# Reading an antibody interface on a fungal ubiquitin-like protein

The target is a ubiquitin-like domain-containing protein from the fungus Rhizophagus, and the sequence used may be just one domain of it.

Target sequence: MANISLNCLIVLVGDFNDVQCNAVHQTITISTGQHVSDLENAIRARLELEDVPLSLYQIHPGSVQENKIDSGDPISKYYKGQPDAEFFHVTVYSH

The binder is an antibody Fv, with VH and VL each numbered sequentially rather than by an antibody scheme.

Starting design: VH: EVQLQESGPSLVKPSQTLSLTCSVTGVAINFALGNWIRKFPGNKFEYMGYIVLGDITNYNPSLKSRISFTRDTSKNQFYLKLNSVTTEDTATYYCAIGLRIIWGAGTTVTVSS VL: DVVMTQSPVSLPVSLGDQASISCRSSQSLLDKNGEIQLHWFLQKPGQSPKLLIYKASNRASGVPDRFSGSGSGTDFTFKISRVEAEDLGVYFCFQPLHWPYTFGGGTKLEIK

Predicted complex (target, then binder):
């Protein structure tokens, strides 16, 4: 299992009313042996939000579409190693 | 290969609005950080701000309410408007994409009567 | 605003020399992940800037190994082990951690 850094794009709509514009990109370091629920918790901690339901989507460089990430899945299902750090890897919504 | 090209006027009169277009090829802008940066005479750079998904913008406070960004994902373009320009806004304007900044070619804008 | 102070302003060198450029920030550039948010760009004459080093010490793709970066906290160093003619231009440090993001004043690398 490897530690990877994921660039998360925080989409400031809905329940993210108190998140500052300069907080829209959050780089989270996580192990590929952890679960998506751990990534969700790390995002909540970074944004200082408790109990906000999150929806996470996987994105790829140049993609115009998003693929839903399930909370119960291991990170390794979606990310085998360190993705390209130039781009966002995850979009994050409230709900 | 990712490429960015700025377009717009090279000369703008004081008090007018400067409008620039960034055209992006090689990557979709949908989920990218779209940046505007300018370089003044004398090699001084200023990070002007960014636009991202949901049309969320963050502007350098030094530009106050004079600046606005928009984008059109169907054209793969993002835009800069800078109101009420003065000669102090004379600079080379760059658009850029990504978190570590892939720069466009740059366009020189002179503000002069 | 975080002030980024580069020295020297101008660095005349002979080809083959080692070059060393300093950048200091008025605040720590260590982020919540324990990573340093400091990048180095080169702008060659007539060109747009290009990324050389990201997060203080990592070479961008395609950047020769004669370029290196180091430092922590508020003090950072960029080095060229053997200067080549293609390395001439202006080098900038940049911090994308504290809003608004800021650049150093630049260091012009030139042949003496």
């Amino acid at each position: 299992m490897a530690n990877i850094s994921l660039n998360c794009l925080i989409v400031l709509v809905g329940d993210f009313n108190d998140v500052q514009c300069n907080a829209v990109h959050q780089t989270i370091t996580i192990s590929t042996g952890q679960h998506v629920s751990d990534l969700e918790n790390a995002i909540r901690a970074r944004l200082e939000l408790e109990d906000v339901p999150l929806s996470l989507y996987q994105i790829h460089p140049g993609s115009v579409q998003e693929n839903k990430i399930d909370s119960g899945d291991p990170i390794s299902k979606y990310y085998k190693g360190q993705p390209d750090a130039e781009f966002f890897h995850v979009t994050v919504y409230s709900h | 290969e990712v490429q960015l090209q700025e377009s717009g006027p090279s000369l703008v009169k004081p008090s007018q609005t400067l409008s620039l277009t960034c055209s992006v090829t090689g990557v979709a802008i949908n989920f990218a950080l779209g940046n505007w940066i300018r370089k003044f005479p004398g090699n001084k750079f200023e990070y002007m701000g960014y636009i991202v998904l949901g049309d969320i913008t963050n502007y350098n406070p030094s530009l106050k309410s004079r600046i606005s960004f928009t984008r059109d994902t169907s054209k793969n373009q993002f835009y800069l408007k800078l109101n009420s320009v003065t000669t102090e806004d004379t600079a080379t304007y760059y658009c850029a994409i990504g978190l570590r900044i892939i720069w466009g070619a740059g366009t020189t804008v002179t503000v002069s009567s | 605003d975080v002030v980024m102070t580069q020295s020297p302003v101008s660095l005349p060198v002979s080809l083959g020399d080692q070059a060393s450029i300093s950048c200091r920030s008025s605040q720590s550039l260590l982020d919540k992940n324990g990573e340093i948010q400091l990048h180095w760009f080169l702008q060659k004459p007539g060109q747009s800037p290009k990324l050389l080093i990201y997060k203080a010490s990592n070479r961008a793709s395609g950047v020769p190994d004669r370029f290196s970066g180091s430092g922590s906290g508020t003090d950072f160093t960029f080095k060229i082990s053997r200067v080549e003619a293609e390395d001439l231009g202006v080098y900038f440090c940049f911090q994308p951690l504290h809003w608004p993001y800021t650049f150093g004043g630049g260091t012009k690398l030139e042949i003496k």

The site spans target strands bearing Leu9, His25 and Tyr93, a helical patch at Cys21, and loops around Val11, Val64 and Glu86. Every structure, and every gain, loss or tie below, is estimated by computation rather than measured. Each design is made from the best so far, called the parent, and compared with it.

## 1. VH Leu53 to His

VH Leu53, in CDR-H2, rests against target Leu9 and Val11. What happens with a polar ring here?

Result: Predicted binding is stronger, and this design becomes the parent. His keeps both contacts and adds a hydrogen bond to target Tyr93, while VH Ile56 reaches Val11. The gain plausibly comes from adding a bond without giving up packing.

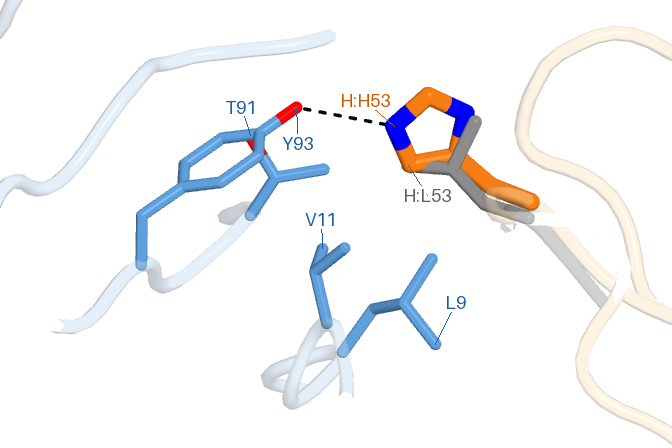
VH Leu53 to His near target Leu9, Val11 and Tyr93, with the old side chain gray, the new one orange and target residues blue. These views use one predicted model apiece and draw its polar contacts as dashes; the text follows the consensus of the predictions, so the two can differ.

## 2. VH Leu33 to Tyr

VH Leu33, in CDR-H1, only grazes target Phe88. How does a larger aromatic side chain fare?

Result: The design is predicted to bind worse and is dropped. Tyr meets target His25 and Phe88, but VH Val27 loses Phe87, VH Tyr50 loses Val24, and VH Leu99 loses its backbone hydrogen bond with Glu86. The ring seems to displace its neighbours.

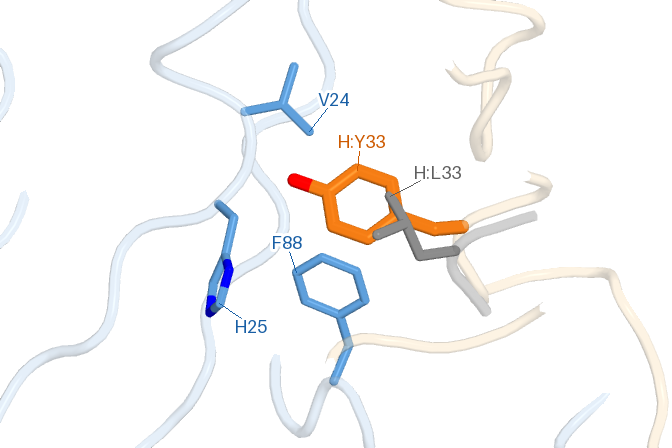
VH Leu33 to Tyr beside target Val24, His25 and Phe88.

## 3. VH Arg100 to Met

VH Arg100, in CDR-H3, lies against target Ala85. What does removing its charge do?

Result: Predicted affinity increases, and the swap is kept. Met touches both Ala85 and Glu86, VH Leu33 and Val52 settle onto target Phe88, and VL Asn33 onto Thr27. Arg showed no salt bridge to Glu86, so a neutral chain may simply pack better.

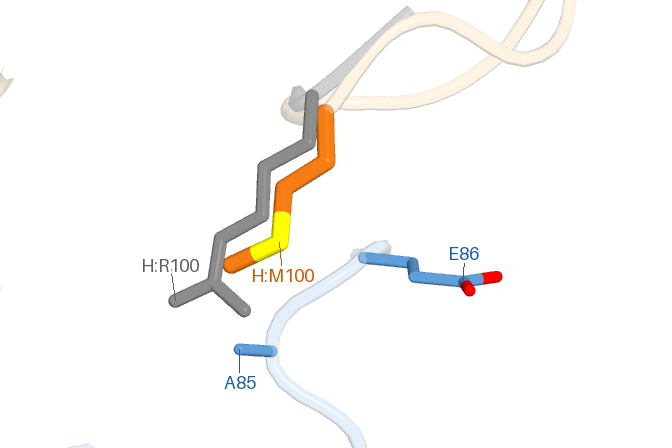
VH Arg100 to Met beside target Ala85 and Glu86.

## 4. VH Phe31 to Gly and VH Ile102 to Gln

VH Phe31, in CDR-H1, contacts target Ile59, Ser63 through Glu66, and Thr91. VH Ile102, in CDR-H3, touches Glu86. What follows from changing both?

Result: Predicted binding is far weaker, and the parent stays. No reliable bound arrangement emerges. Losing the broadly engaged ring is a likely cause, but the swaps cannot be separated.

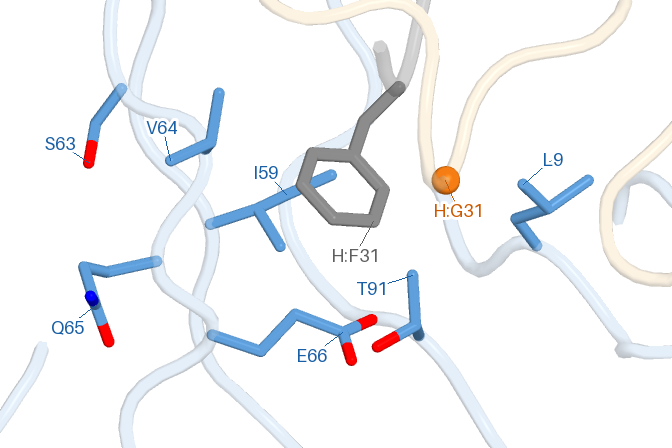
VH Phe31 to Gly among target Ile59, Ser63 to Glu66, and Thr91.

## 5. VH Leu33 to Tyr, with Met100 present

In the current parent, VH Leu33 packs against target Phe88. How does Tyr fare in this setting?

Result: The swap is predicted to be very damaging and is discarded. The complex cannot be modelled with confidence. Together with design 2, this suggests too little room for the ring.

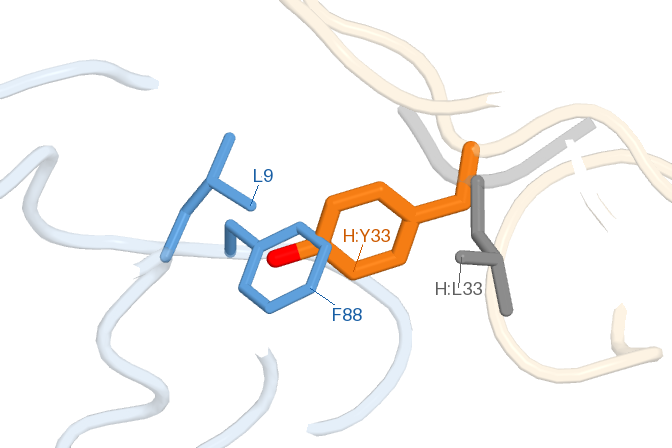
VH Leu33 to Tyr, overlaid on the parent's pose, near target Leu9 and Phe88.

## 6. VH Tyr50 to Arg

VH Tyr50, in CDR-H2, hydrogen-bonds to the backbone of target Cys21 and leans on Val24. What does a different hydrogen-bond donor do here?

Result: This design is expected to be a much weaker binder and is set aside. Arg keeps the bond but loses Val24, and VH Phe31, Val52 and Ile56 each give up packing, although VH Val27 gains target Pro61. The ring apparently matters as well as the bond.

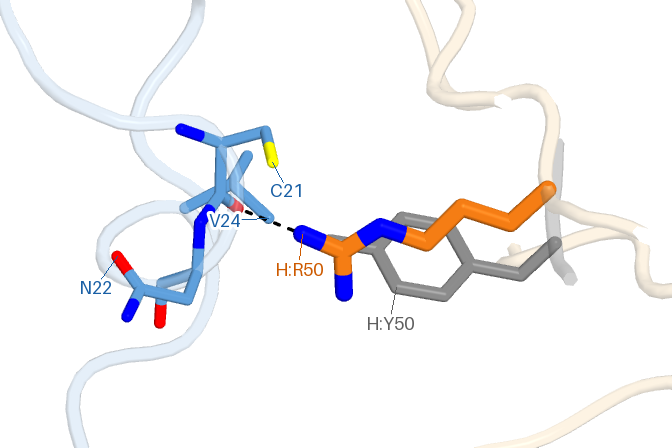
VH Tyr50 to Arg near target Cys21, Asn22 and Val24.

## 7. VL Lys32 to Asp

VL Lys32, in CDR-L1, lies along target Arg46. What comes of reversing its charge?

Result: Predicted affinity decreases sharply, so Lys stays. Asp hardly reaches Arg46, and VH Phe31, Leu33 and Ile56 lose target Gln65, Phe88 and Val11, respectively. Opposite charges attract, but Lys's long chain may be worth more here.

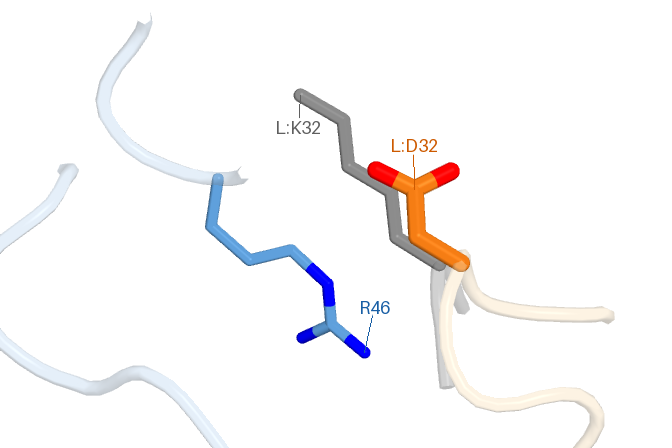
VL Lys32 to Asp beside target Arg46.

## 8. VH Val27 to Ile

VH Val27, in CDR-H1, touches target Phe87. What difference does an extra carbon make?

Result: The swap is predicted to be tolerated, with no clear change, and the parent stands. Ile keeps Phe87 and adds target Pro61 and Gly62. More contact need not mean stronger predicted binding.

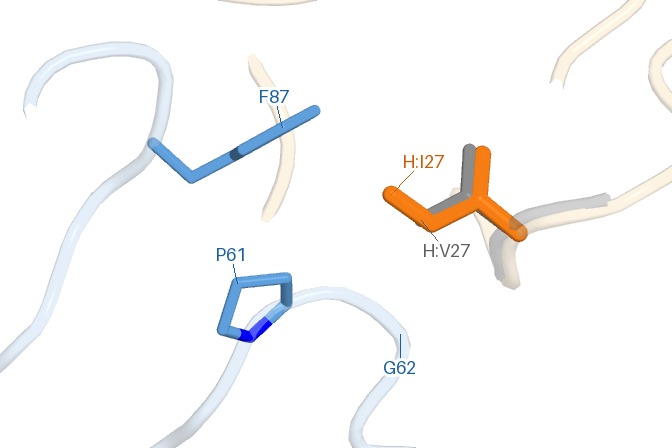
VH Val27 to Ile near target Pro61, Gly62 and Phe87.

## 9. VH Phe31 to Thr and VL Asn33 to Glu

VH Phe31 sits between target Ile59, Thr91 and the Val64 loop. VL Asn33, in CDR-L1, packs against Thr27 and Ile28 and hydrogen-bonds to Thr29, including its backbone. How does this pair of swaps fare?

Result: The design is predicted to bind far worse and is not kept. Its placement on the target is uncertain. Thr lacks Phe's broad surface, and Glu lacks Asn's side-chain donor, so either could be responsible.

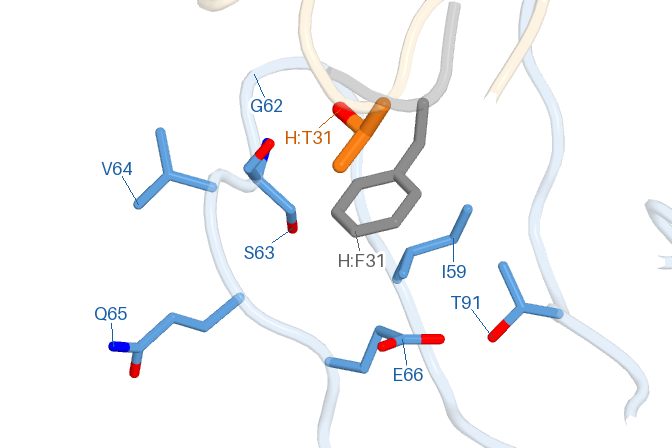
VH Phe31 to Thr, overlaid on the parent's pose, among target Ile59, Gly62 to Glu66, and Thr91.

## 10. VH Gly98 to Ser

VH Gly98, in CDR-H3, just brushes target Glu86. What happens when it gains a small side chain?

Result: Predicted binding is much weaker, with no dependable model of the complex, so Gly remains. The loop may need glycine's small size or unusual backbone freedom.

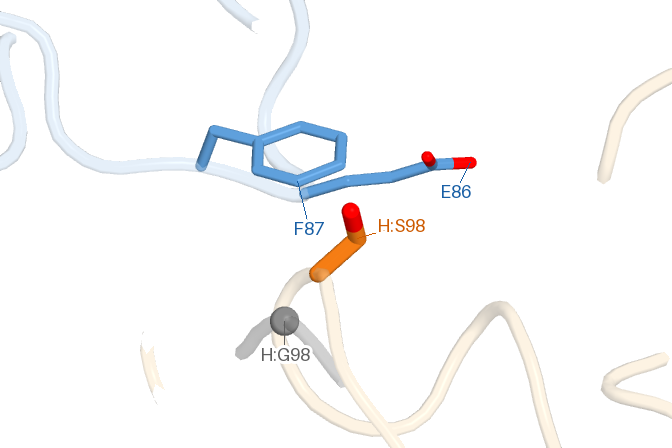
VH Gly98 to Ser, overlaid on the parent's pose, near target Glu86 and Phe87.

## 11. VH Ala28 to Met and VH Asn30 to Met

In CDR-H1, VH Ala28 touches target Gly62 and VH Asn30 touches Val64. What do longer, nonpolar chains do along this loop?

Result: Predicted affinity decreases greatly, and both swaps are dropped. Met28 keeps Gly62, adds Ser63 and forms a backbone hydrogen bond with Pro61, while Met30 keeps Val64. However, VH Phe31 loses Ser63 and Gln65, so the pair may unseat that ring.

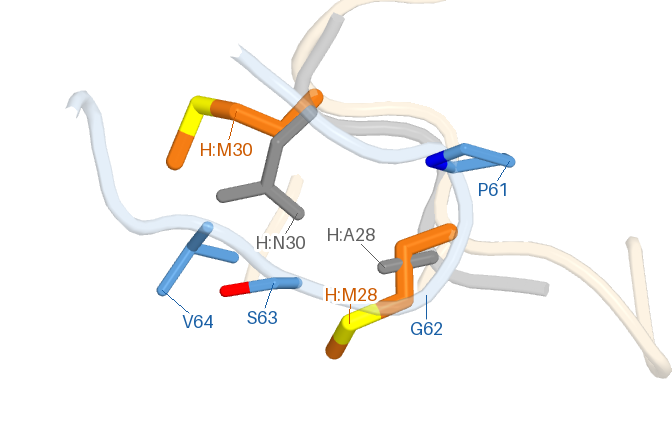
VH Ala28 to Met and Asn30 to Met along target Pro61 to Val64.

## 12. VH Asn30 to Ser

VH Asn30 rests on target Val64. How does a shorter polar residue compare?

Result: This swap is predicted to be highly damaging, and the parent is retained. No convincing binding mode is found. The Val64 contact alone hardly explains that; perhaps Asn helps shape CDR-H1.

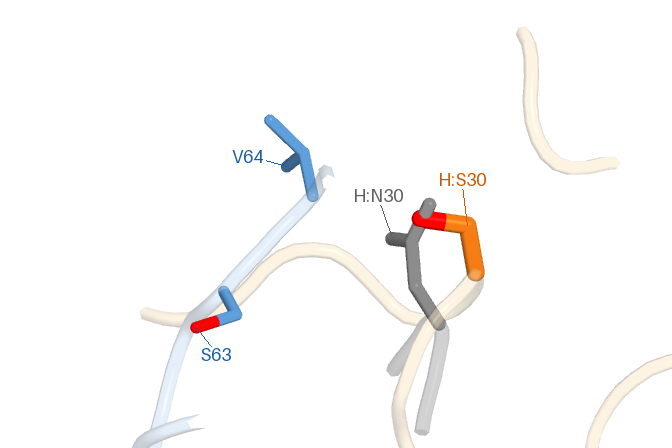
VH Asn30 to Ser, overlaid on the parent's pose, near target Ser63 and Val64.

## 13. VH His53 to Phe

VH His53 packs against target Leu9 and Val11 and hydrogen-bonds to Tyr93. What changes with a nonpolar ring?

Result: The design is expected to be a far weaker binder, so His stays. Phe keeps Leu9 and Val11, but the Tyr93 bond disappears and VH Ile56 loses Val11. Leu lacked these same interactions, which supports a role for histidine's polar nitrogens.

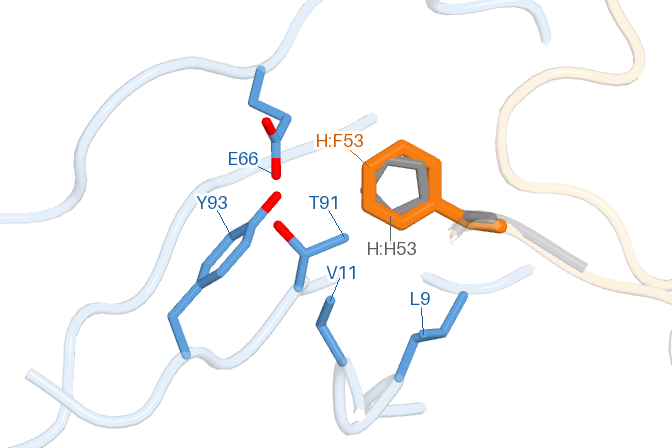
VH His53 to Phe near target Leu9, Val11 and Tyr93.

## 14. VH Val52 to Met and VH Ile102 to Ser

VH Val52, in CDR-H2, touches target Leu9 and Phe88, and VH Ile102 touches Glu86. What if the first grows while the second shrinks?

Result: Predicted binding is far weaker, and neither swap is kept. Met trades Phe88 for Val11 and Val24, while Ser makes no lasting contact. VL Lys32 gains a salt bridge to target Glu48, but VH His53 loses Leu9, VH Val27 loses Phe87, and VH Leu99 loses packing on Glu86. The interface seems to shift, and either swap could cause that.

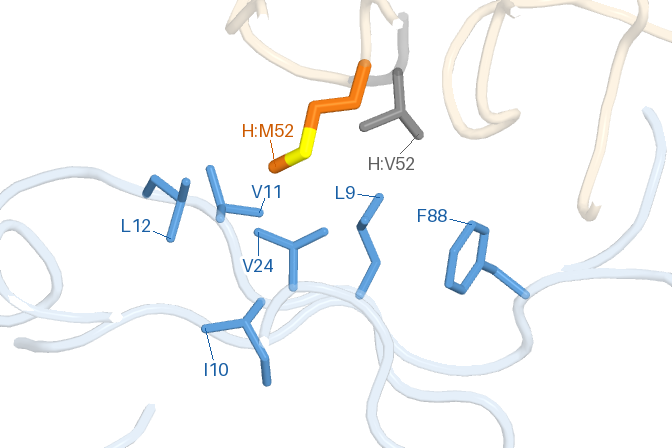
VH Val52 to Met near target Leu9, Val11, Val24 and Phe88.

## 15. VH Gly54 to Arg and VH Ile101 to Pro

Neither VH Gly54, in CDR-H2, nor VH Ile101, in CDR-H3, touches the target consistently. What does changing them do?

Result: The design is predicted to bind far better and becomes the parent. Arg packs against target Val11, while Pro only skims Glu86. The backbones of VH Leu99 and Met100 gain hydrogen bonds to Glu86, though VH Val52 loses Phe88. Pro may hold CDR-H3 in a suitable shape and Arg may extend the packing, but neither is tested alone.

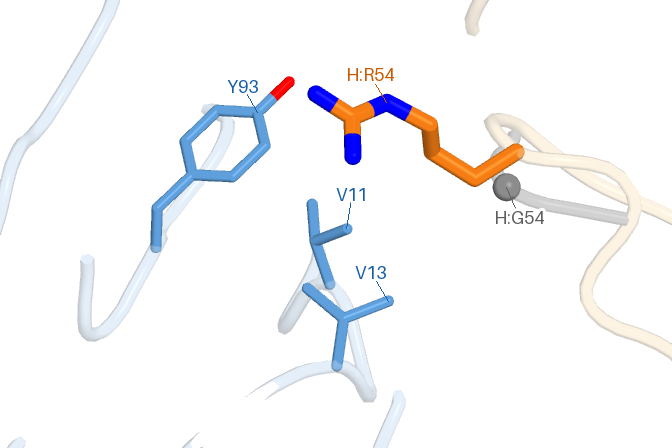
VH Gly54 to Arg near target Val11, Val13 and Tyr93.

## 16. VH Asn58 to Tyr

VH Asn58, in CDR-H2, makes only glancing contact with target Cys21 and Asn22. What does an aromatic ring do here?

Result: Predicted affinity is essentially unchanged, and the parent stands. Tyr packs against Cys21 and Val24, but this peripheral contact appears to add little.

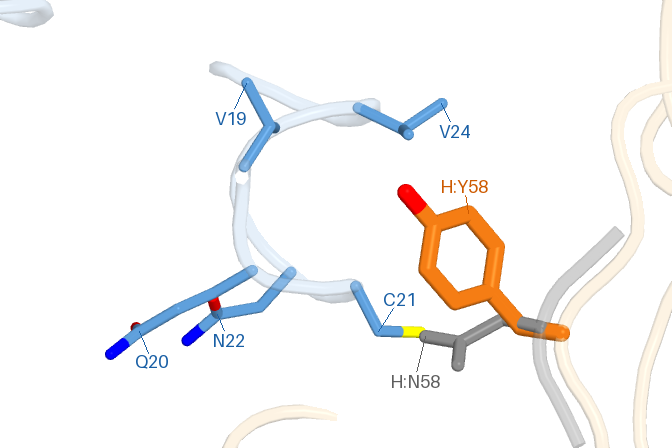
VH Asn58 to Tyr near target Cys21, Asn22 and Val24.

## What this target wants from a binder

The overall best is design 15, carrying VH Leu53 to His, Gly54 to Arg, Arg100 to Met and Ile101 to Pro. It is predicted to bind far better than the starting design, and its interface is modelled with confidence.

Final design: VH: EVQLQESGPSLVKPSQTLSLTCSVTGVAINFALGNWIRKFPGNKFEYMGYIVHRDITNYNPSLKSRISFTRDTSKNQFYLKLNSVTTEDTATYYCAIGLMPIWGAGTTVTVSS VL: DVVMTQSPVSLPVSLGDQASISCRSSQSLLDKNGEIQLHWFLQKPGQSPKLLIYKASNRASGVPDRFSGSGSGTDFTFKISRVEAEDLGVYFCFQPLHWPYTFGGGTKLEIK

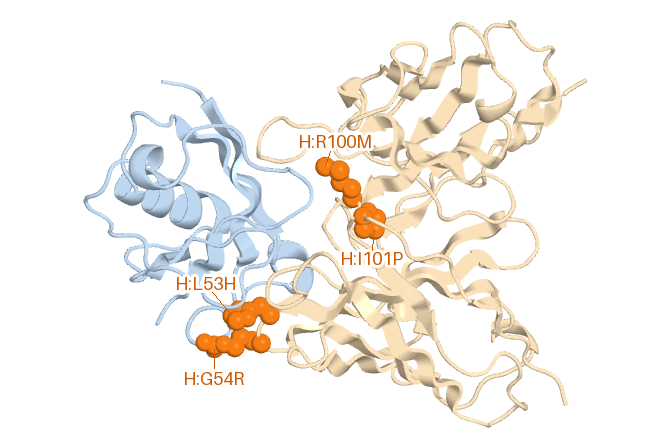
The whole final complex, with the target pale blue, the binder pale orange and side chains that differ from the start as orange spheres.

The predictions favor an interface carried mainly by VH. In CDR-H2, they favor His53, which packs on target Leu9 and Val11 while bonding to Tyr93, and Tyr50, which combines packing on Val24 with a bond to Cys21. In CDR-H3, they favor Gly98 and neutral Met100, with Leu99 against target His25 and Phe88 and backbone bonds to Glu86. VH Arg54 and Pro101 are supported only as a pair.

In CDR-H1, they favor Asn30, a modest hydrophobic side chain such as Leu at 33, and probably the broad ring of Phe31, though it was only replaced alongside other swaps. VL contributes the long chain of Lys32 against target Arg46 and the hydrogen bonds of Asn33 to Thr29 and Arg46.

The predictions disfavor Tyr at VH 33, Arg at VH 50, Phe at VH 53, Ser at VH 30 or 98, and Asp at VL 32. Extra bulk at VH 27 or 58 brings no clear benefit, and new contacts are a poor bargain when established ones are lost.